# Editing a minibinder against a plant acid phosphatase

A loop tyrosine stands out at this site on a land-plant acid phosphatase, offering a binder both a ring to lean against and a hydroxyl for hydrogen bonding. The structures and binding outcomes described here are computed predictions, not measurements.

Target sequence: MNSTRLSTHSPYLRFCHCSLSLPLHSQFVALLHLRQYPSPRKLAPLRAPDRTHKSDSWCRPSISSSMASSTPPTQAEARPFSVLFVCLGNICRSPAAEGVFRDIVKKRGLDSKFEIDSAGTIGYHEGNLADPRMRAAAKKRGIEITSISRPIQPSDFRNFDLILAMDKQNREDILGAFERWKFRETLPDDAHKKVKLMCSYCKKHTDNEVPDPYYGGPQGFEKVLDLLEDACESLLDSILAESNS

Starting binder, 66 residues: MTPIEMEIRHLRSQLAFLLRHLRNTQRLLRNPGNEEDRAFFRQDIRLIRADIRATRAALRAREAAQ

The two are predicted to dock like this:
């Protein structure tokens, strides 16, 4: 399955995934600008409060800049572990992953130890809330999806410890963006190692990818949540195991 | 293949994808589950149509430059 769906969603973006498509960076960038150009929808969420408070308050004075400290702390324990979830449009799968993981870390009393965000490989939904069908399915499970769509950006490769792709096409898109930006943005040489597939953490499911539910019926959104709950529990366990060693 | 020929090929692929995406989203709009879903699909269709217009304009410009 489903390479075909990914192929049909954005052939232009697929070439960004395939290193063979590097010569077409200018086309990809131009398309992103056109999508951002009509994003008056970012303004439409004037109804929307800034749903992602985390990035602007970069360190809400309460946390890092002020009290921290008199000394550079032993960083691994003082800094949150940061996780970025990525899909194509940042309206279904990656918002759901963000919500599920946030819910799991909160239920374990660990929310202050994590920074959690999501992004898309394209930006044409930038500024929008997640797909209401995805939000409704998550809400029935007690999970609040609060994301505001944004594209992945060069600083994500510096700022996140782990970048999780929902499917293989998303991973190729992320790696293509890394290669395109590496020369211009001076990204760390090994930042690509942060990029992993979400379903590589699945333990109860044999699925290799989180399928795109956009065109399907309601069962697609339930499947997405089933996979993400499995993967996010295992992901958290994996992160905690490494931090204890 | 020249750089402009490669651009044209990619723009044609992008256009084909966008037209298919439009058709599929229009199909969802014909039977939305509720008014919020209907509004979401209408918004997406507007974005897709804008991208189609931009892609066609870019394609025409590249074809004229051949």
């Amino acid at each position: 399955m489903n390479s075909t769906r990914l192929s049909t969603h954005s052939p232009y973006l697929r070439f960004c995934h395939c290193s063979l498509s590097l010569p077409l960076h200018s086309q990809f960038v131009a398309l992103l600008h056109l999508r951002q150009y009509p994003s008056p929808r970012k303004l439409a969420p004037l109804r929307a409060p800034d749903r992602t408070h985390k990035s602007d308050s970069w360190c809400r004075p309460s946390i890092s800049s002020s009290m921290a400290s008199s000394t550079p702390p032993t960083q691994a324990e003082a800094r949150p572990f940061s996780v970025l979830f990525v899909c194509l449009g940042n309206i279904c799968r990656s918002p759901a992953a963000e919500g599920v993981f946030r819910d799991i870390v909160k239920k374990r009393g660990l929310d202050s130890k994590f920074e959690i965000d999501s992004a898309g490989t394209i930006g044409y939904h930038e500024g929008n809330l997640a797909d209401p069908r995805m939000r409704a399915a998550a809400k029935k499970r007690g999970i609040e999806i609060t994301s505001i769509s944004r594209p992945i950006q060069p600083s994500d490769f510096r700022n996140f410890d782990l970048i999780l792709a929902m499917d293989k096409q998303n991973r190729e898109d992320i790696l293509g963006a890394f290669e395109r930006w590496k020369f211009r943005e001076t990204l760390p040489d090994d930042a690509h190692k942060k990029v992993k597939l979400m379903c590589s953490y699945c333990k109860k499911h044999t699925d290799n990818e989180v399928p795109d539910p956009y065109y399907g019926g309601p069962q697609g959104f339930e499947k997405v949540l089933d996979l993400l709950e499995d993967a996010c529990e295992s992901l958290l366990d994996s992160i905690l195991a490494e931090s204890n060693s | 293949m020249t750089p402009i020929e490669m651009e044209i090929r990619h723009l044609r692929s992008q256009l084909a994808f966008l037209l298919r995406h439009l058709r599929n989203t229009q199909r969802l709009l014909r039977n939305p589950g509720n008014e919020e879903d209907r509004a979401f699909f209408r918004q997406d269709i507007r974005l897709i149509r804008a991208d189609i217009r931009a892609t066609r304009a870019a394609l025409r410009a590249r074809e004229a430059a051949q």

That tyrosine is the target's Y124, and another loop supplies Y214 and Y215. The binder meets them with two helices. Each step makes one edit to the current lead, the best binder so far.

## Step 1: R20S

Does R20S gain or lose affinity relative to the starting design?

Result: Neither, by prediction. Position 20 on binder helix 1 has no lasting target contact as arginine or serine. Although the pose shifts, shedding the long, charged side chain apparently costs little. The starting design remains the current lead.

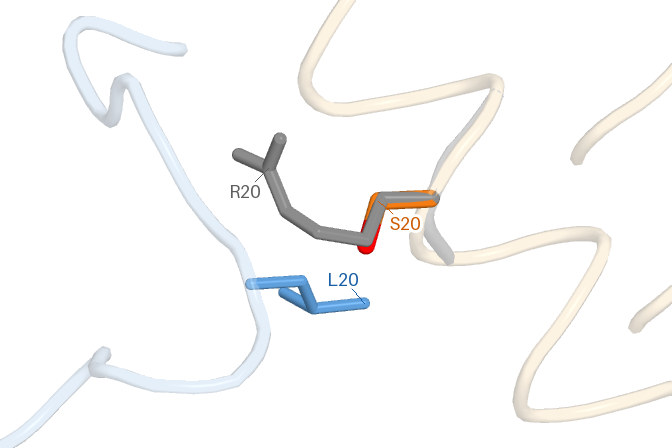
R20S near target L20, with the old binder laid onto the new pose, the old side chain gray, the new one orange and the target blue. Each close-up shows one of several predicted models, with close polar atoms joined by dashes; the discussion ignores those that don't recur across predictions.

## Step 2: F40L

Does F40L undermine what the current lead does well?

Result: Yes, it undermines predicted binding. F40, on binder helix 2, rests against target I91, D131 and P132. The leucine variant cannot be placed reliably, so its contacts are unknown. Leucine is also hydrophobic, which suggests that this patch needs the breadth of a ring. F40 stays.

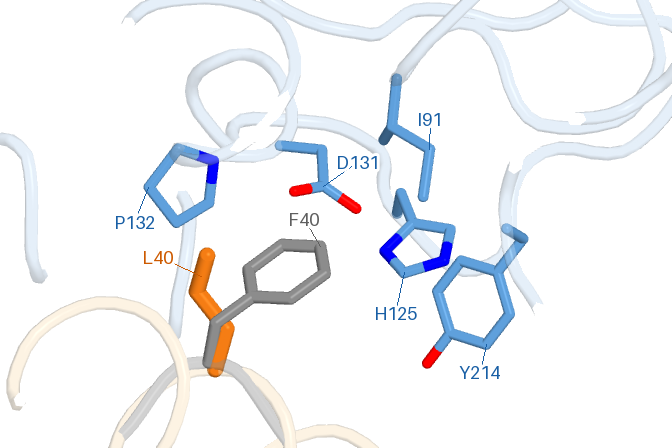
F40L laid onto the earlier pose, among target I91, H125, D131, P132 and Y214.

## Step 3: H21N

Is H21N positive, negative or null for affinity?

Result: Most likely negative, as modelled. H21, on binder helix 1, hydrogen-bonds to target Y124 and Y215 and lies against Y214 and Y215. With asparagine, no dependable pose emerges. An amide can form hydrogen bonds, but probably cannot reproduce the histidine ring's fit among the tyrosines. The edit is dropped.

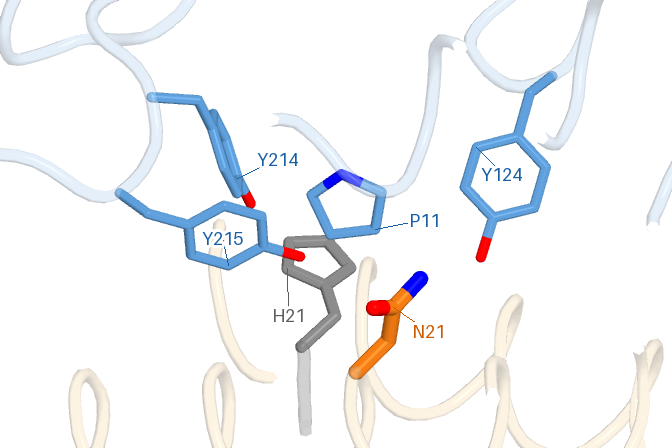
H21N with target P11, Y124, Y214 and Y215.

## Step 4: H21R

Would H21R be preferred over the current lead for engaging the target?

Result: No, the current lead is predicted to bind better. Arginine leaves the binder's placement uncertain, with no identifiable replacement for histidine's tyrosine contacts. Since shorter and longer polar side chains both fall short, shape seems to matter beyond polarity. H21 stays.

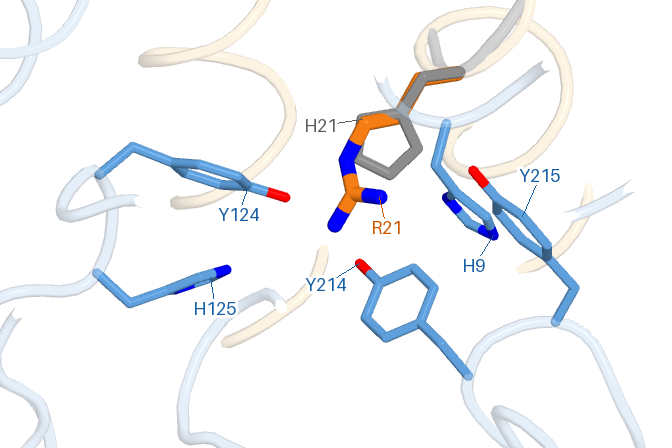
H21R laid onto the earlier pose, with target Y124, H125, Y214 and Y215.

## Step 5: A54M

How does A54M change binding?

Result: It leaves predicted binding about as is. A54, on binder helix 2, only grazes target L34, and in the shifted pose methionine finds no regular partner. Extra hydrophobic surface presumably helps only when it has something to cover. Alanine is retained.

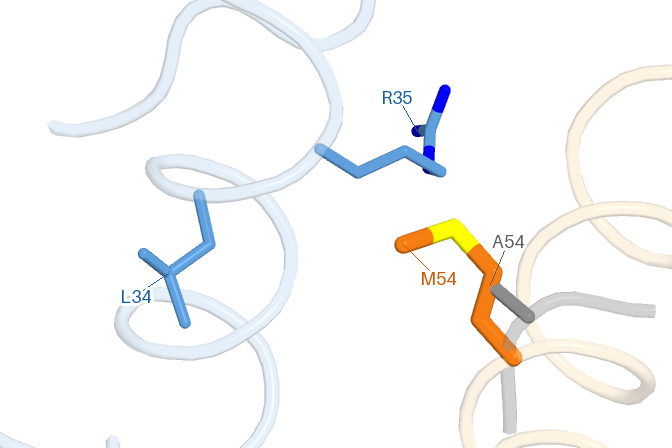
A54M beside target L34 and R35.

## Step 6: I48A

Does affinity rise or fall with I48A?

Result: Predicted affinity rises greatly. I48, on binder helix 2, has no consistent target contact, whereas A48 forms a backbone hydrogen bond with target Y124. As the pose shifts, binder D44 also gains a hydrogen bond to Y124, and binder F40 meets target Y214. Hydrogen bonds from binder Q43 to target N128 and from D44 to target H125 are lost.

The bulky, branched isoleucine may have been holding the helix away from Y124, with alanine allowing a closer approach. The I48A variant becomes the current lead.

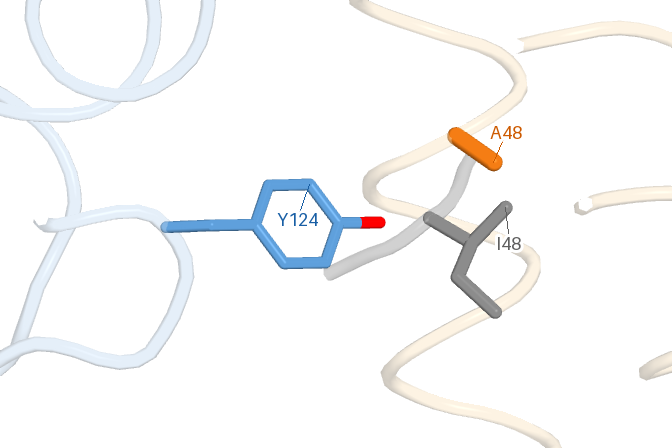
I48A beside target Y124.

## Step 7: L47F

Does L47F undercut the current lead's hold on the target?

Result: No, it is predicted to keep pace. Leucine and phenylalanine at this position on binder helix 2 both sit against target Y124, though the pose moves. Leucine seems to supply enough nonpolar surface already, and it stays.

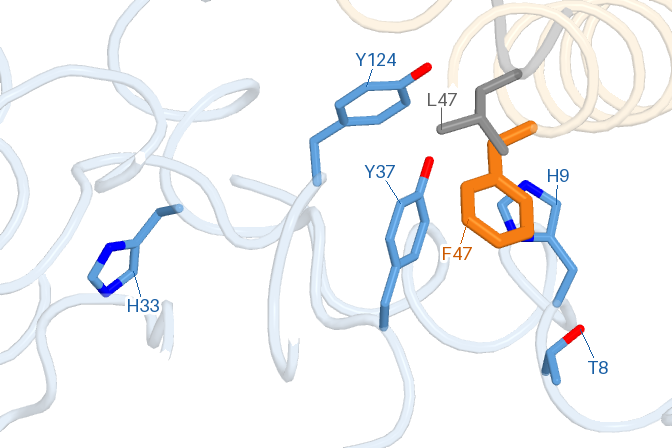
L47F with target Y124, H9, H33 and Y37.

## Step 8: D44E

How does D44E rate for affinity: positive, negative or null?

Result: Strongly negative, by prediction. D44, on binder helix 2, nestles against target Y124, with a backbone hydrogen bond to it and further hydrogen bonds to Y124 and Y214. Glutamate merely brushes target Y124, H125 and Y214. The pose shifts, and binder L28 loses its contact with Y214.

The charge is unchanged, so the likely cause is length: an extra methylene puts the carboxylate out of register with its partners. D44 stays.

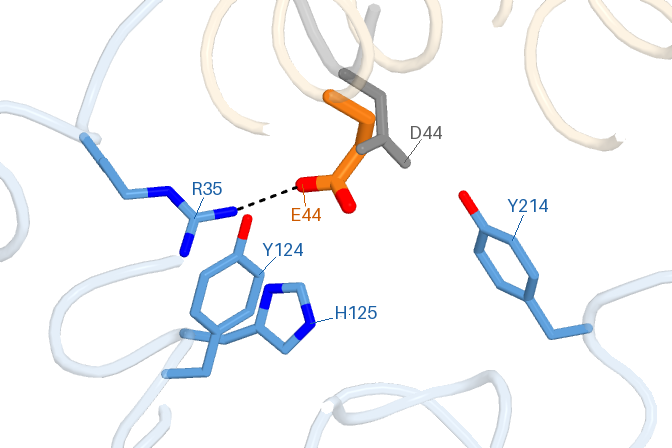
D44E among target R35, Y124, H125 and Y214.

## Step 9: L11F

Is L11F preferable to the current lead for engaging the target?

Result: No, neither is expected to bind better. L11, on binder helix 1, touches target Y12, while phenylalanine has no stable contact in the shifted pose. The Y12 contact therefore seems to contribute little. The edit is not kept.

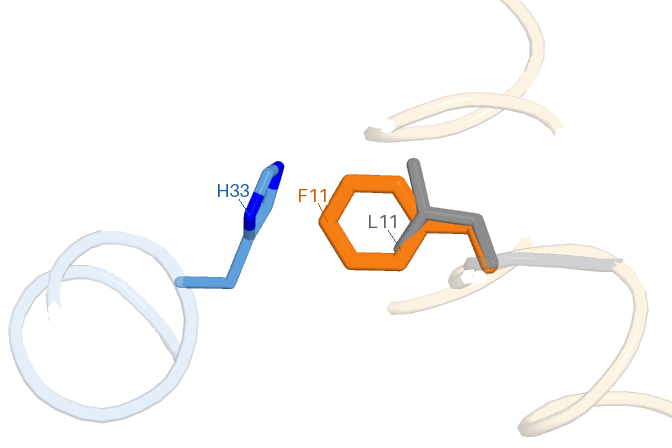
L11F near target H33, with the old binder laid onto the new pose.

## Step 10: N24R

What does N24R do to binding?

Result: It boosts predicted binding. Both asparagine and arginine at this position on binder helix 1 lie against target Y215. The pose adjusts, bringing binder F17 onto target I122 and binder L18 onto target Y124.

Arginine's long chain and flat, charged tip generally suit an aromatic ring, so the gain may come from a better match with Y215, from the new contacts along the helix, or both. N24R joins I48A in the current lead.

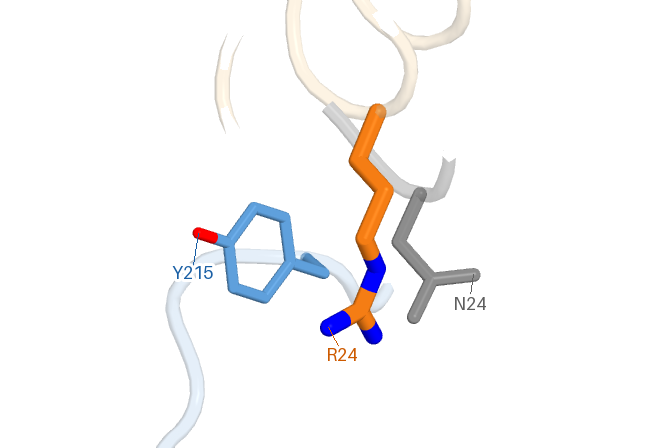
N24R beside target Y215.

## Step 11: L11I

Does the L11I variant lose or gain affinity?

Result: The prediction shows neither gain nor loss. In the current lead, binder L11 has no persistent partner, and isoleucine only skims target L31. The shifted pose brings binder D51 against target Y124 but gives up the contacts of binder F17 and L18, changes that may offset one another. L11 stays.

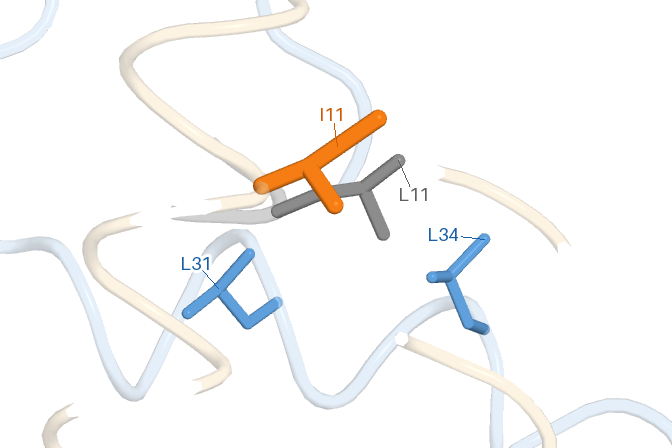
L11I near target L31 and L34.

## Step 12: Q14E

Does Q14E undermine the current lead's interface?

Result: Yes, modelled binding weakens. Q14, on binder helix 1, lightly touches target L32. Glutamate meets target P11 and forms a salt bridge with target R35, but the pose shifts: binder F17 leaves target I122, and binder L18 and H21 lose their packing against target Y124.

The new charge pair plausibly draws the helix away from more valuable contacts. The edit is dropped.

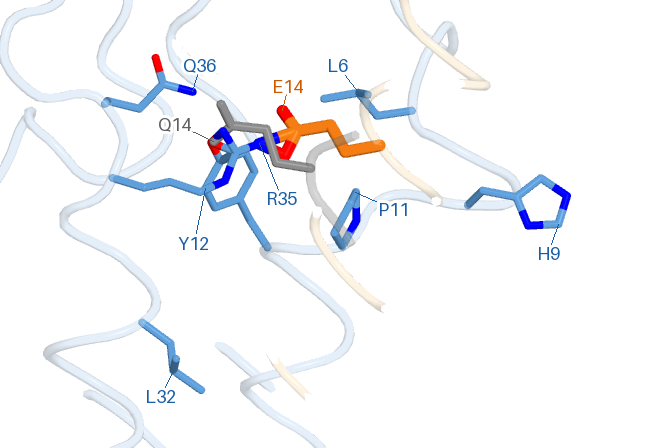
Q14E with target P11, Y12, L32 and R35.

## Step 13: E36V

Would you rate E36V positive, negative or null for affinity?

Result: Most likely null, as computed. E36, on binder helix 2, rests on target P132 and forms a salt bridge with target R135. Valine keeps only the proline contact. The salt bridge seems dispensable, as charge pairs often are when water competes for them. The current lead keeps E36.

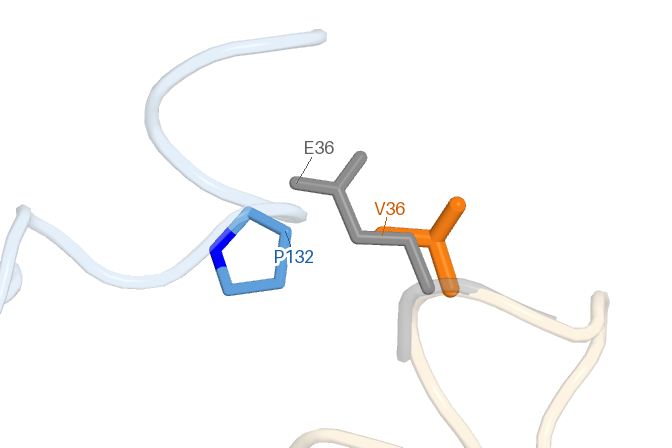
E36V beside target P132, with the old binder laid onto the new pose.

## Step 14: S13R

Would S13R be chosen over the current lead for engaging the target?

Result: Yes, it is predicted to bind better. S13, on binder helix 1, makes no sustained contact, while arginine forms a salt bridge with D173 on a target helix. Its reach and positive charge suit that acidic partner, although the binder also adopts a different pose, so the bridge may not explain the whole gain. S13R is carried forward.

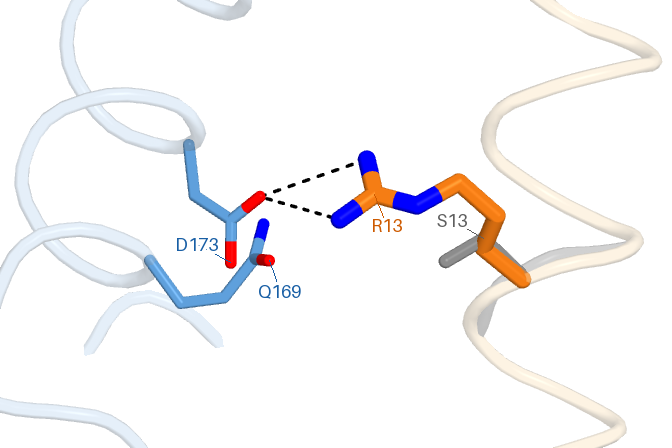
S13R with target Q169 and D173, the old binder laid onto the new pose.

## Step 15: H21Y

How does H21Y change binding?

Result: It severely erodes predicted binding. Binder H21 now sits against target Y124, Y214 and Y215, still hydrogen-bonding to Y124 and Y215. The tyrosine variant yields no trustworthy placement. Taken with asparagine and arginine, this suggests that the site needs histidine's particular combination of compact ring and hydrogen-bond geometry. H21 stays.

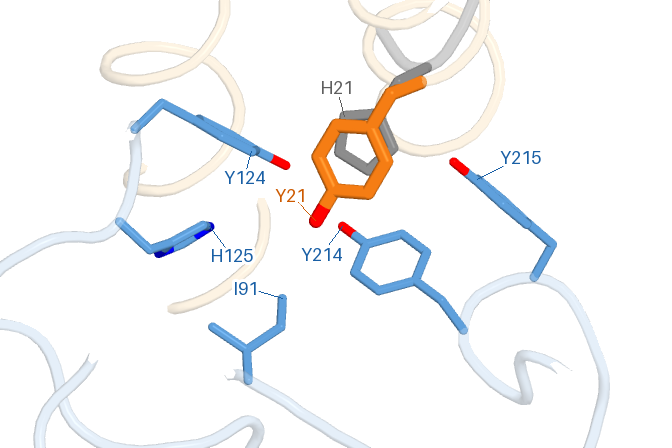
H21Y laid onto the earlier pose, among target I91, Y124, H125, Y214 and Y215.

## Step 16: H10D

Is affinity gained or lost with H10D?

Result: Predicted affinity falls. H10, on binder helix 1, leans on target R180 and hydrogen-bonds to it. Aspartate holds no regular contact, and the binder takes a different pose. Despite its complementary charge, aspartate may lack the reach and flat surface to engage that arginine. H10 stays.

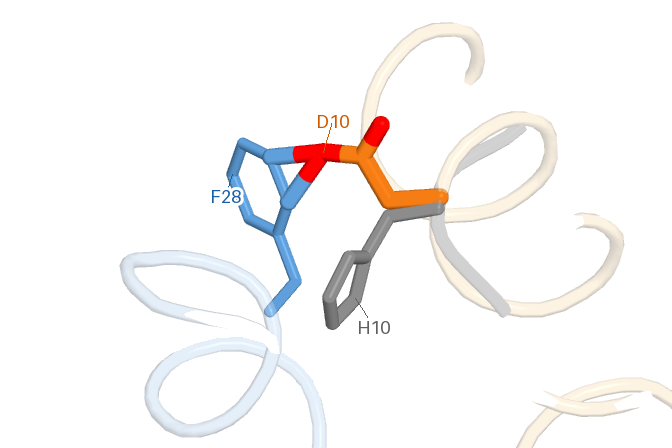
H10D near target F28, with the old binder laid onto the new pose.

## The resulting design

The best design overall carries I48A, N24R and S13R. It is predicted to bind far better than the start, and its interface is modelled with confidence.

Final sequence: MTPIEMEIRHLRRQLAFLLRHLRRTQRLLRNPGNEEDRAFFRQDIRLARADIRATRAALRAREAAQ

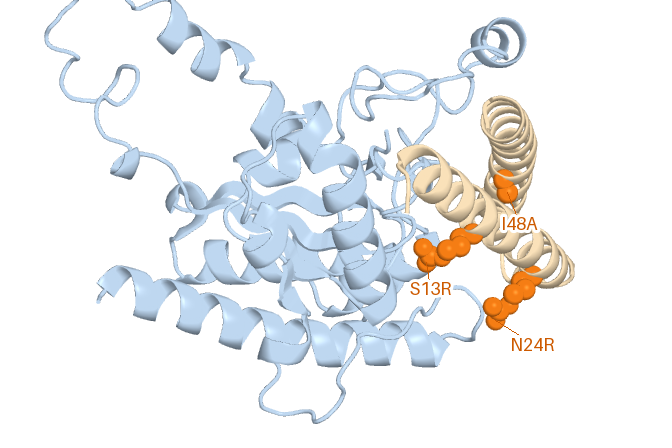
The final complex, with the target pale blue, the binder pale orange and the side chains changed by S13R, N24R and I48A as orange spheres.

## What this target wants from a binder

The predictions favor a close fit around target Y124, Y214 and Y215. At its center, the binder does best with histidine at 21 and the short carboxylate of aspartate at 44, both hydrogen-bonded to the tyrosines. Phenylalanine is preferred to leucine at binder position 40, against target I91, D131 and P132. A small alanine is favored at binder position 48, probably because it leaves room for Y124.

Along binder helix 1, the predictions favor arginine at 24 against target Y215, arginine at 13 opposite target D173, and histidine at 10 against target R180. Binder F17 and L18 add hydrophobic contacts around target I122, though neither is edited directly. Binder positions 11, 20, 36, 47 and 54 tolerate the edits tried without a clear benefit.

The predictions argue against replacing the binder's H21, lengthening D44, shrinking F40, restoring isoleucine at 48, or placing acids at 10 and 14. They also suggest judging a new salt bridge by what happens to the rest of the interface, especially the packing around the target's tyrosines.